# Mutating a minibinder against a DUF1257 protein

The target was a DUF1257 domain-containing protein from Pseudanabaenaceae: MSHFSTLRTKITDAEVLKSSLRDLGITVNTEADVRGYNSQRIRADIVATLEGDYDLGWSRNADGSFDLIADLWGVAKKHNQTELINSINQKYAVNKALTEVKRPGLSNANVKLVLQ

The starting minibinder had 93 residues: DNDEFLEWLLKLGKKIVDVLEDVNKKAKKAGGKKIVKVEDPMTLVMPDPADPKAKKKIPVKVIVEMDLPVKIVTKEFLKDLLKKFKKVAKEMQ

In silico complex, binder last:
């Protein structure tokens, strides 16, 4: 019996997701196992290794988007999983948008987008 | 909805690029010795998914620092630059 949930996301950029996780101080592994209930494991393309016995994972679908794969009840034992997932998604959105302003002709500019 | 938020931020990014590229055109792509900083508060307004007749407001602040030649950074230039960012803010409403 698996306690892993799979949730669709609109994340499409693996490198931005990985850098966003690192910006939040989260350990990132690729092509790794996501830890779940009763020592169950499921393979994912990108894994956020968390404190405790549970991780977050993302795997790319055929359409290029990523699914979030996690035992969210297990993650909730040591983390506020909703706040954590929201922080990751917000960091991804900001970082992805900032890639649009990273151009060779704009090297004299630094742009920040701050959620208030 | 995270999808609408991401799309809104991508559109904002493109509008910021347009402003900055226009500034660099006028400065002839010069690097410079004066940092110009603009802070531009904006509000994302999108439909509330729980109530299509309602609006959800998300405040976003844009902070731009730009290294420009001292000669072009006049009071008139700064006034025009601020106008451009205020126009972007109105367009994103």
């Amino acid at each position: 019996m698996s306690h892993f949930s799979t949730l669709r996301t609109k994340i499409t950029d693996a490198e931005v997701l990985k850098s966003s996780l690192r910006d939040l101080g989260i350990t990132v592994n690729t092509e790794a196992d996501v830890r779940g209930y009763n020592s169950q494991r499921i393979r994912a393309d990108i894994v956020a290794t968390l404190e405790g016995d549970y991780d977050l994972g993302w795997s790319r679908n055929a359409d290029g988007s990523f699914d979030l794969i996690a035992d969210l009840w297990g993650v909730a034992k040591k983390h506020n999983q909703t706040e954590l997932i929201n922080s990751i998604n917000q960091k991804y959105a900001v970082n992805k948008a900032l890639t649009e302003v990273k151009r060779p002709g704009l090297s004299n500019a630094n742009v920040k987008l701050v959620l208030q | 909805d995270n999808d609408e938020f991401l799309e809104w931020l991508l559109k904002l990014g493109k509008k910021i690029v347009d402003v900055l590229e226009d500034v660099n055109k006028k400065a002839k792509k010069a690097g410079g010795k004066k940092i110009v900083k603009v802070e531009d508060p904006m509000t994302l307004v999108m439909p509330d998914p729980a109530d299509p007749k309602a609006k959800k407001k998300i405040p976003v602040k844009v902070i731009v620092e730009m290294d420009l030649p001292v000669k072009i950074v006049t009071k008139e230039f700064l006034k025009d630059l601020l106008k451009k960012f205020k126009k972007v803010a109105k367009e994103m409403q």

The site combined a target helix, bearing nonpolar Ala93, Val94 and Val101, with a loop around Leu106 and a strand from Ala109 to Leu115. The binder's first helix lay across this surface, while its second strand paired with the target strand through backbone hydrogen bonds.

All structures and effects described here were predicted, and none rested on a binding measurement. Below, residues belong to the binder unless marked as the target's.

## Methionine in place of Leu9, alanine in place of Gly13

In the first helix, Leu9 rested on target Ala93 and Val94, and Gly13 grazed target Val101. The modelled interface improved, making this candidate the current lead.

Met9 kept the same partners, Ala13 made no stable contact, and the binder shifted, bringing Trp8 and Leu12 against the target helix. Methionine's flexibility or alanine's preference for helices may have helped.

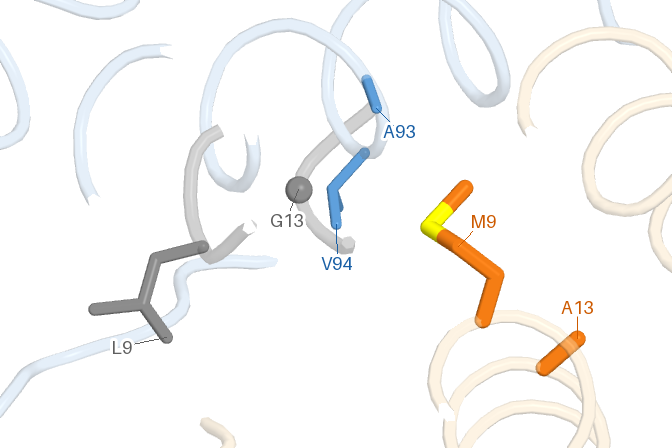
Methionine and alanine (orange) in place of Leu9 and Gly13 (gray) near target Ala93 and Val94 (blue), with the old binder superposed on the new pose. Only one of the repeated predictions is pictured each time, with dashes for its possible hydrogen bonds; a bond that most other predictions lack is treated as absent in the text.

## Glutamine in place of Phe77, tryptophan in place of Met92

In the second helix, Phe77 touched target Val101 and Arg103, while Met92 touched target Lys10, Asn89 and Tyr92. Predicted affinity decreased sharply.

Gln77 hydrogen-bonded to the backbone of target Gly105, and Trp92 reached target Ile11 and Ala93. Lost aromatic packing or crowding by tryptophan could have been responsible.

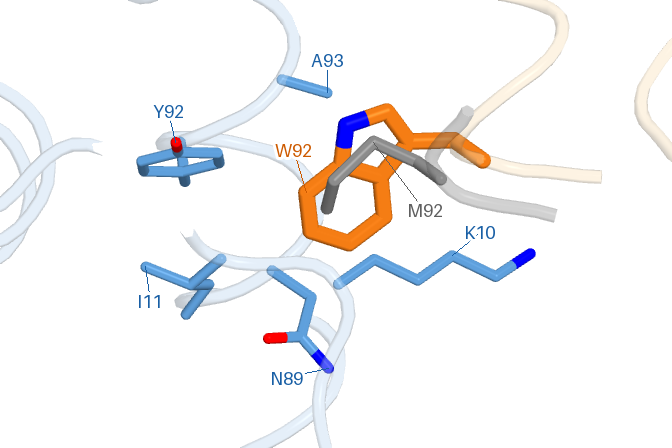
Tryptophan in place of Met92, with target Lys10, Ile11, Asn89, Tyr92 and Ala93.

## Phenylalanine in place of Met46 and Lys61, tyrosine in place of Val64

Loop residue Met46 touched target Asn86. In the second strand, Lys61 paired with target Val114 and lay against target Gln116, while Val64 met target Val111. This candidate was predicted to bind far worse.

No reliable bound arrangement emerged. Large rings may have disrupted the strand pairing, but no single mutation could be blamed.

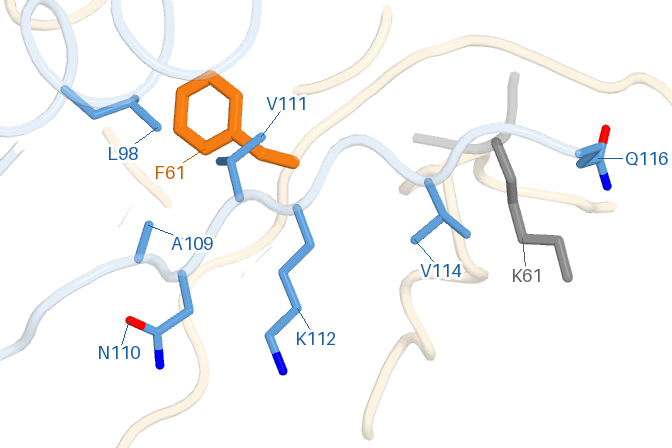
Phenylalanine in place of Lys61, superposed on the earlier pose beside target Lys112, Val114 and Gln116.

## Asparagine in place of Ala27, isoleucine in place of Glu65, alanine in place of Met92

Ala27, in the first helix, had no lasting target contact. Strand residue Glu65 paired with target Asn110 and formed a salt bridge to target Lys112, and Met92 touched target Lys10, Asn89 and Tyr92. The modelled interface deteriorated greatly.

Asn27 stayed uninvolved, Ile65 kept only the backbone bond, and Ala92 reached only target Asn89. Removing charge and packing surface together probably contributed.

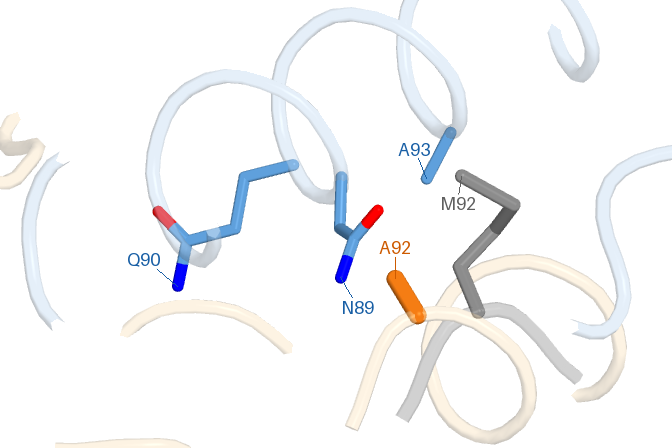
Alanine in place of Met92 near target Asn89, Gln90 and Ala93, with the old binder overlaid on the new pose.

## Glutamate in place of Asp80

Asp80, in the second helix, hydrogen-bonded to the backbone of target Lys102. Predicted binding was greatly reduced.

Glu80 instead formed a salt bridge with target Arg103, while Lys87 lost its bridge to target Glu100. The shorter aspartate apparently suited the local geometry, so conserving charge was not enough.

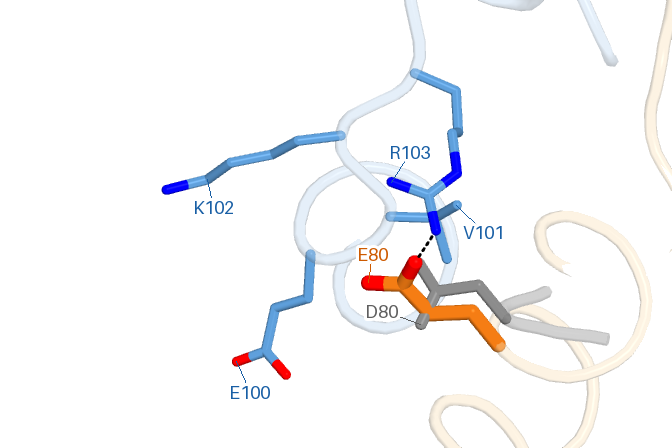
Glutamate in place of Asp80, with target Glu100 through Arg103.

## Histidine in place of Val88

Val88, also in the second helix, sat against target Ala93, Lys96 and Ala97. Predicted affinity decreased.

His88 hydrogen-bonded to the backbone of target Ala93, but Trp8, Met9 and Leu12 lost packing contacts. A larger, polar ring probably fitted poorly between closely spaced helices.

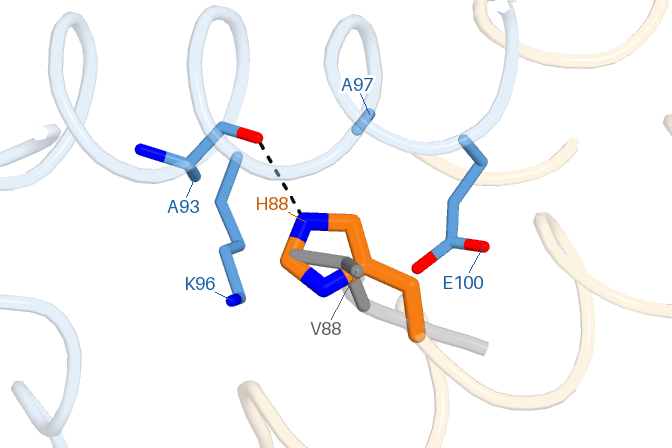
Histidine in place of Val88, with target Ala93, Lys96, Ala97 and Glu100.

## Aspartate in place of Pro59, glutamine in place of Lys61, glycine in place of Lys84

Strand residues Pro59 and Lys61 both leaned on target Gln116, and helical Lys84 covered target Ala97, Glu100 and Val101. The candidate was predicted to bind worse.

Asp59 and Gln61 kept their backbone bonds but lost that packing, and Gly84 only brushed target Glu100. Lysine's long carbon chain can serve as packing surface, and losing it may have mattered.

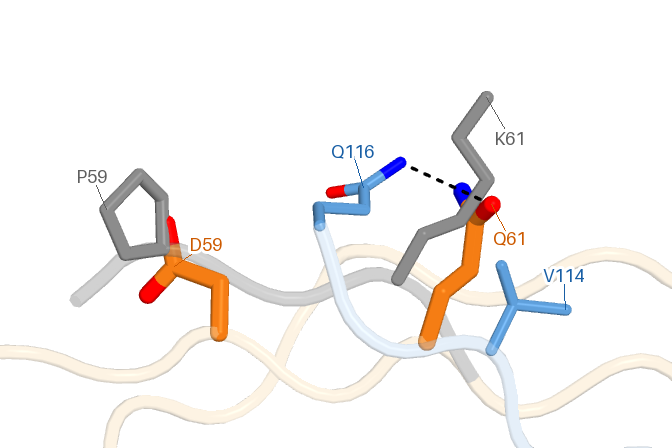
Glutamine in place of Lys61 and aspartate in place of Pro59 near target Val114 and Gln116, with the old binder overlaid on the new pose.

## Threonine in place of Leu12, valine in place of Ile58 and Leu81

Helical Leu12 and Leu81 touched target Val94 and Val101, respectively, while loop residue Ile58 skimmed target Glu83 and Leu115. Predicted binding was essentially unchanged, and the current lead stayed.

Val81 still reached target Val101, Thr12 scarcely met target Val94, and Val58 had no stable contact. The lost packing was probably peripheral.

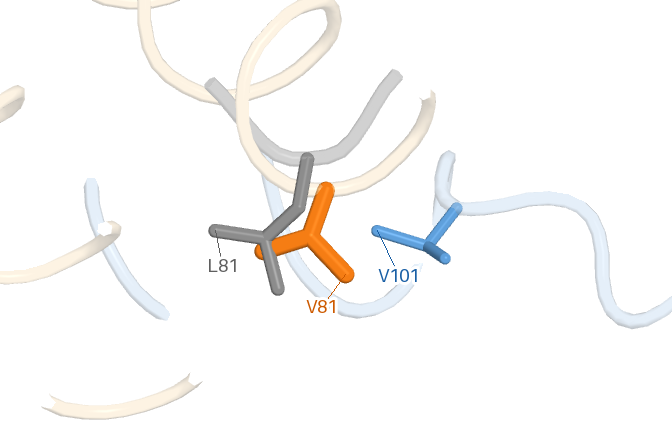
Valine in place of Leu81, with target Val101.

## Phenylalanine in place of Met66, valine in place of Leu78, lysine in place of Leu82

Strand residue Met66 lay on target Ala109, whereas Leu78 and Leu82, in the second helix, had no consistent target partners. Predicted affinity increased, and all three mutations entered the current lead.

Phe66 still touched target Ala109, and the other two stayed out of the interface. The binder shifted, bringing Asn2 to target Asn86 and Asn89, and Asp3 to target Lys10. This reseating may explain the gain.

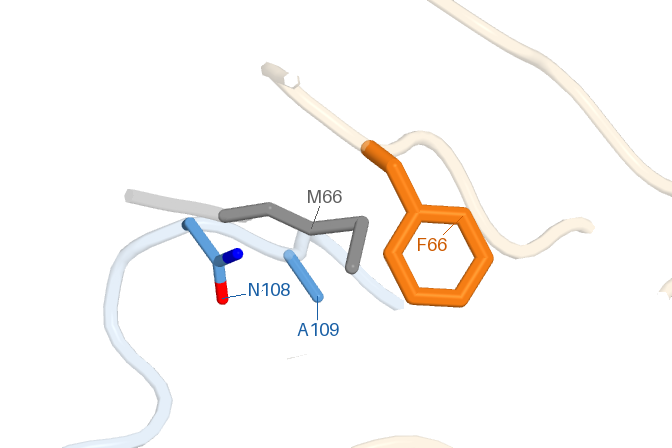
Phenylalanine in place of Met66 near target Asn108 and Ala109, with the old binder overlaid on the new pose.

## Phenylalanine in place of Met46

In the current lead, loop residue Met46 no longer touched the target steadily. The modelled interface improved greatly, and the mutation was kept.

Phe46 made no stable contact either, so direct packing did not explain the result. Elsewhere, Glu21, Ile58 and Lys61 gained packing on the target, suggesting an indirect effect. This mutation had earlier appeared in a poorly performing combination, which shows how little a group reveals about each member.

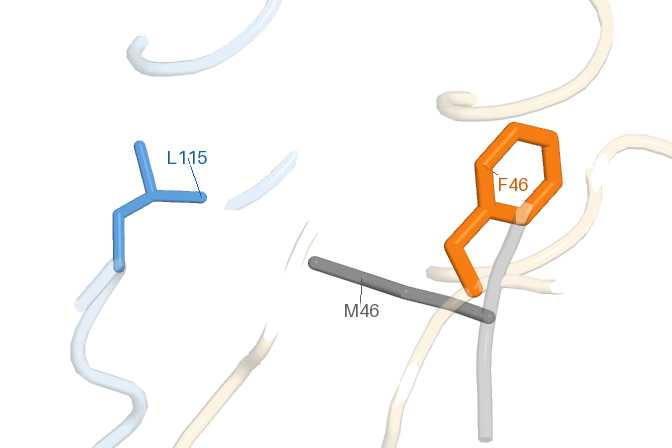
Phenylalanine in place of Met46, with target Leu115.

## Isoleucine in place of Leu6 and Val62, valine in place of Lys61

Helical Leu6 touched target Lys10, Tyr92 and Ala93. On the strand, Lys61 met target Gln116 and Val62 met target Leu113. Predicted binding was reduced.

The replacements kept these contacts, and Ile6 added target Asn89, but Phe5 and Val17 each lost some packing. Altered side-chain shapes may have disturbed the fit, though the contacts gave no clear cause.

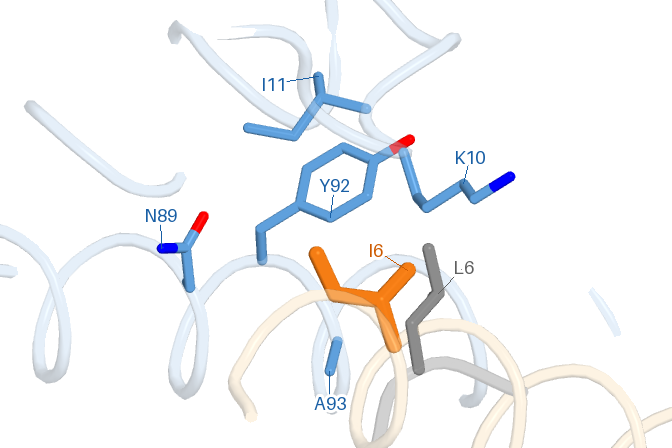
Isoleucine in place of Leu6, with target Lys10, Ile11, Asn89, Tyr92 and Ala93.

## Glutamate in place of Asp67

Strand residue Asp67 formed a backbone hydrogen bond with target Asn108. Predicted affinity stayed about level, and the mutation was not adopted.

Glu67 kept the bond, which presumably depended little on side-chain length.

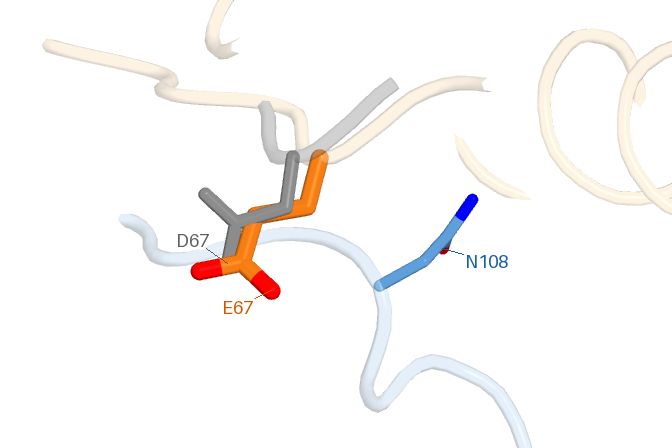
Glutamate in place of Asp67, with target Asn108.

## Alanine in place of Glu21, leucine in place of Ile58, phenylalanine in place of Leu68

Helical Glu21 rested on target Leu106, loop residue Ile58 met target Gln90, and strand residue Leu68 grazed target Asn108. The modelled interface deteriorated severely.

Ala21 hardly reached target Leu106, Leu58 switched to target Leu115, and Phe68 found no stable partner. Asn24 also lost its packing on target Leu106, so altered coverage there may have contributed, although Val17 moved in.

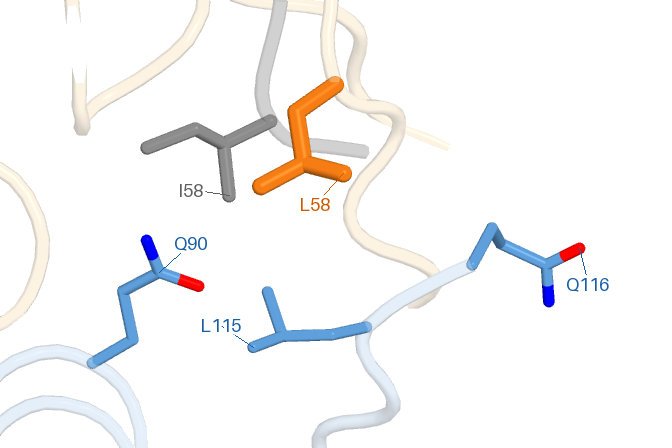
Leucine in place of Ile58, with target Gln90, Leu115 and Gln116.

## Methionine in place of Asn24, leucine in place of Phe66

Helical Asn24 bonded to the backbone of target Gly105 and touched target Leu106, while Phe66 covered target Ala109. The candidate was predicted to bind about as well as the current lead, which was retained.

Met24 lay against target Leu106 and Asn108, and Leu66 still met target Ala109. New packing may have offset the lost hydrogen bond.

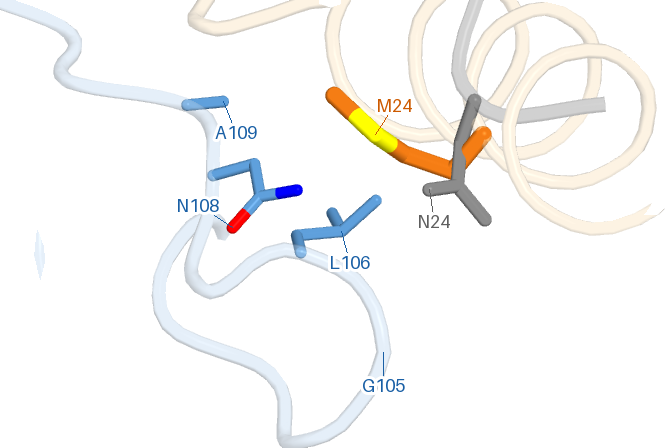
Methionine in place of Asn24, with target Gly105, Leu106, Asn108 and Ala109.

## Glutamate in place of Asp3

Asp3, early in the first helix, touched target Lys10. Predicted binding was practically unchanged, so aspartate stayed.

Glu3 kept that contact, although Glu7 lost its salt bridge to the same lysine. This position seemed to accept either acid.

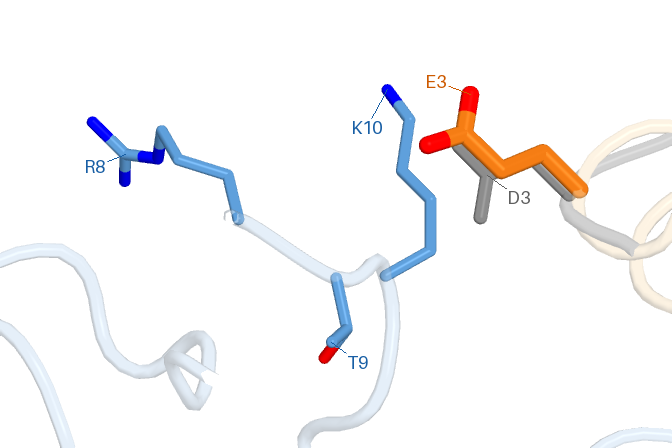
Glutamate in place of Asp3, with target Arg8, Thr9 and Lys10.

## Histidine in place of Asn2, arginine in place of Phe66

Helical Asn2 hydrogen-bonded to target Asn86 and touched target Asn89, while strand residue Phe66 sat on target Ala109. Predicted affinity decreased steeply.

His2 had no lasting contact, Arg66 remained against target Ala109, and the binder shifted. The lost hydrogen bond, a charge on a nonpolar surface, or both could have been responsible.

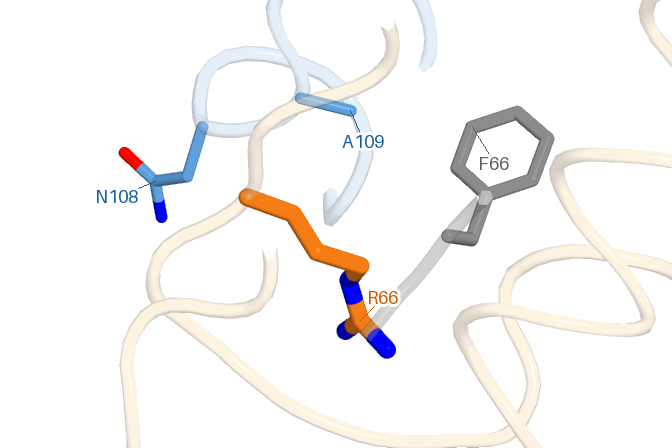
Arginine in place of Phe66 near target Asn108 and Ala109, with the old binder overlaid on the new pose.

## The resulting design and the target's preferences

The best design arose when phenylalanine alone was put in place of Met46, and it also carried Met9, Ala13, Phe66, Val78 and Lys82. It was predicted to bind far better than the start, with a confidently modelled interface.

Its sequence was: DNDEFLEWMLKLAKKIVDVLEDVNKKAKKAGGKKIVKVEDPMTLVFPDPADPKAKKKIPVKVIVEFDLPVKIVTKEFVKDLKKKFKKVAKEMQ

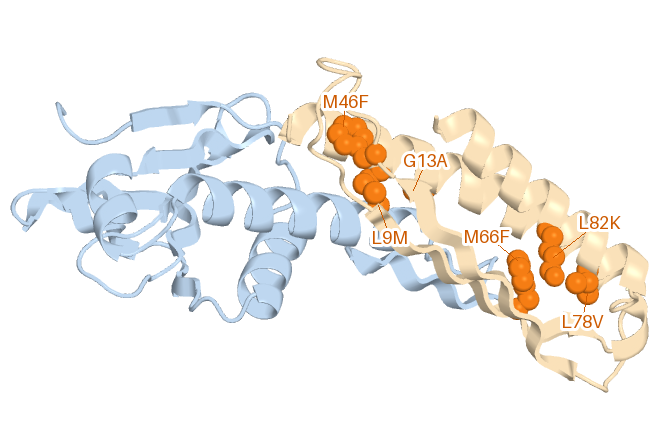
The final complex, with the target pale blue, the binder pale orange and the side chains changed from the start as orange spheres.

The predictions favored a nonpolar helical face, with Phe5, Leu6, Met9, Ala13, Ile16, Val17 and Leu20 covering the target helix and adjoining loop. They also favored backbone pairing from Pro59 to Asp67, supported by valines at 62 and 64 and a hydrophobic residue at 66. Phenylalanine was preferred at 46 despite lacking steady target contact, while either acid served at 3 and 67.

Single mutations argued against lengthening Asp80 or putting histidine at 88. Combined mutations argued, less certainly, against replacing Lys61 or Met92, removing the charge of Glu65, trimming Glu21 or Lys84, and introducing a ring at 64 or a charge at 66.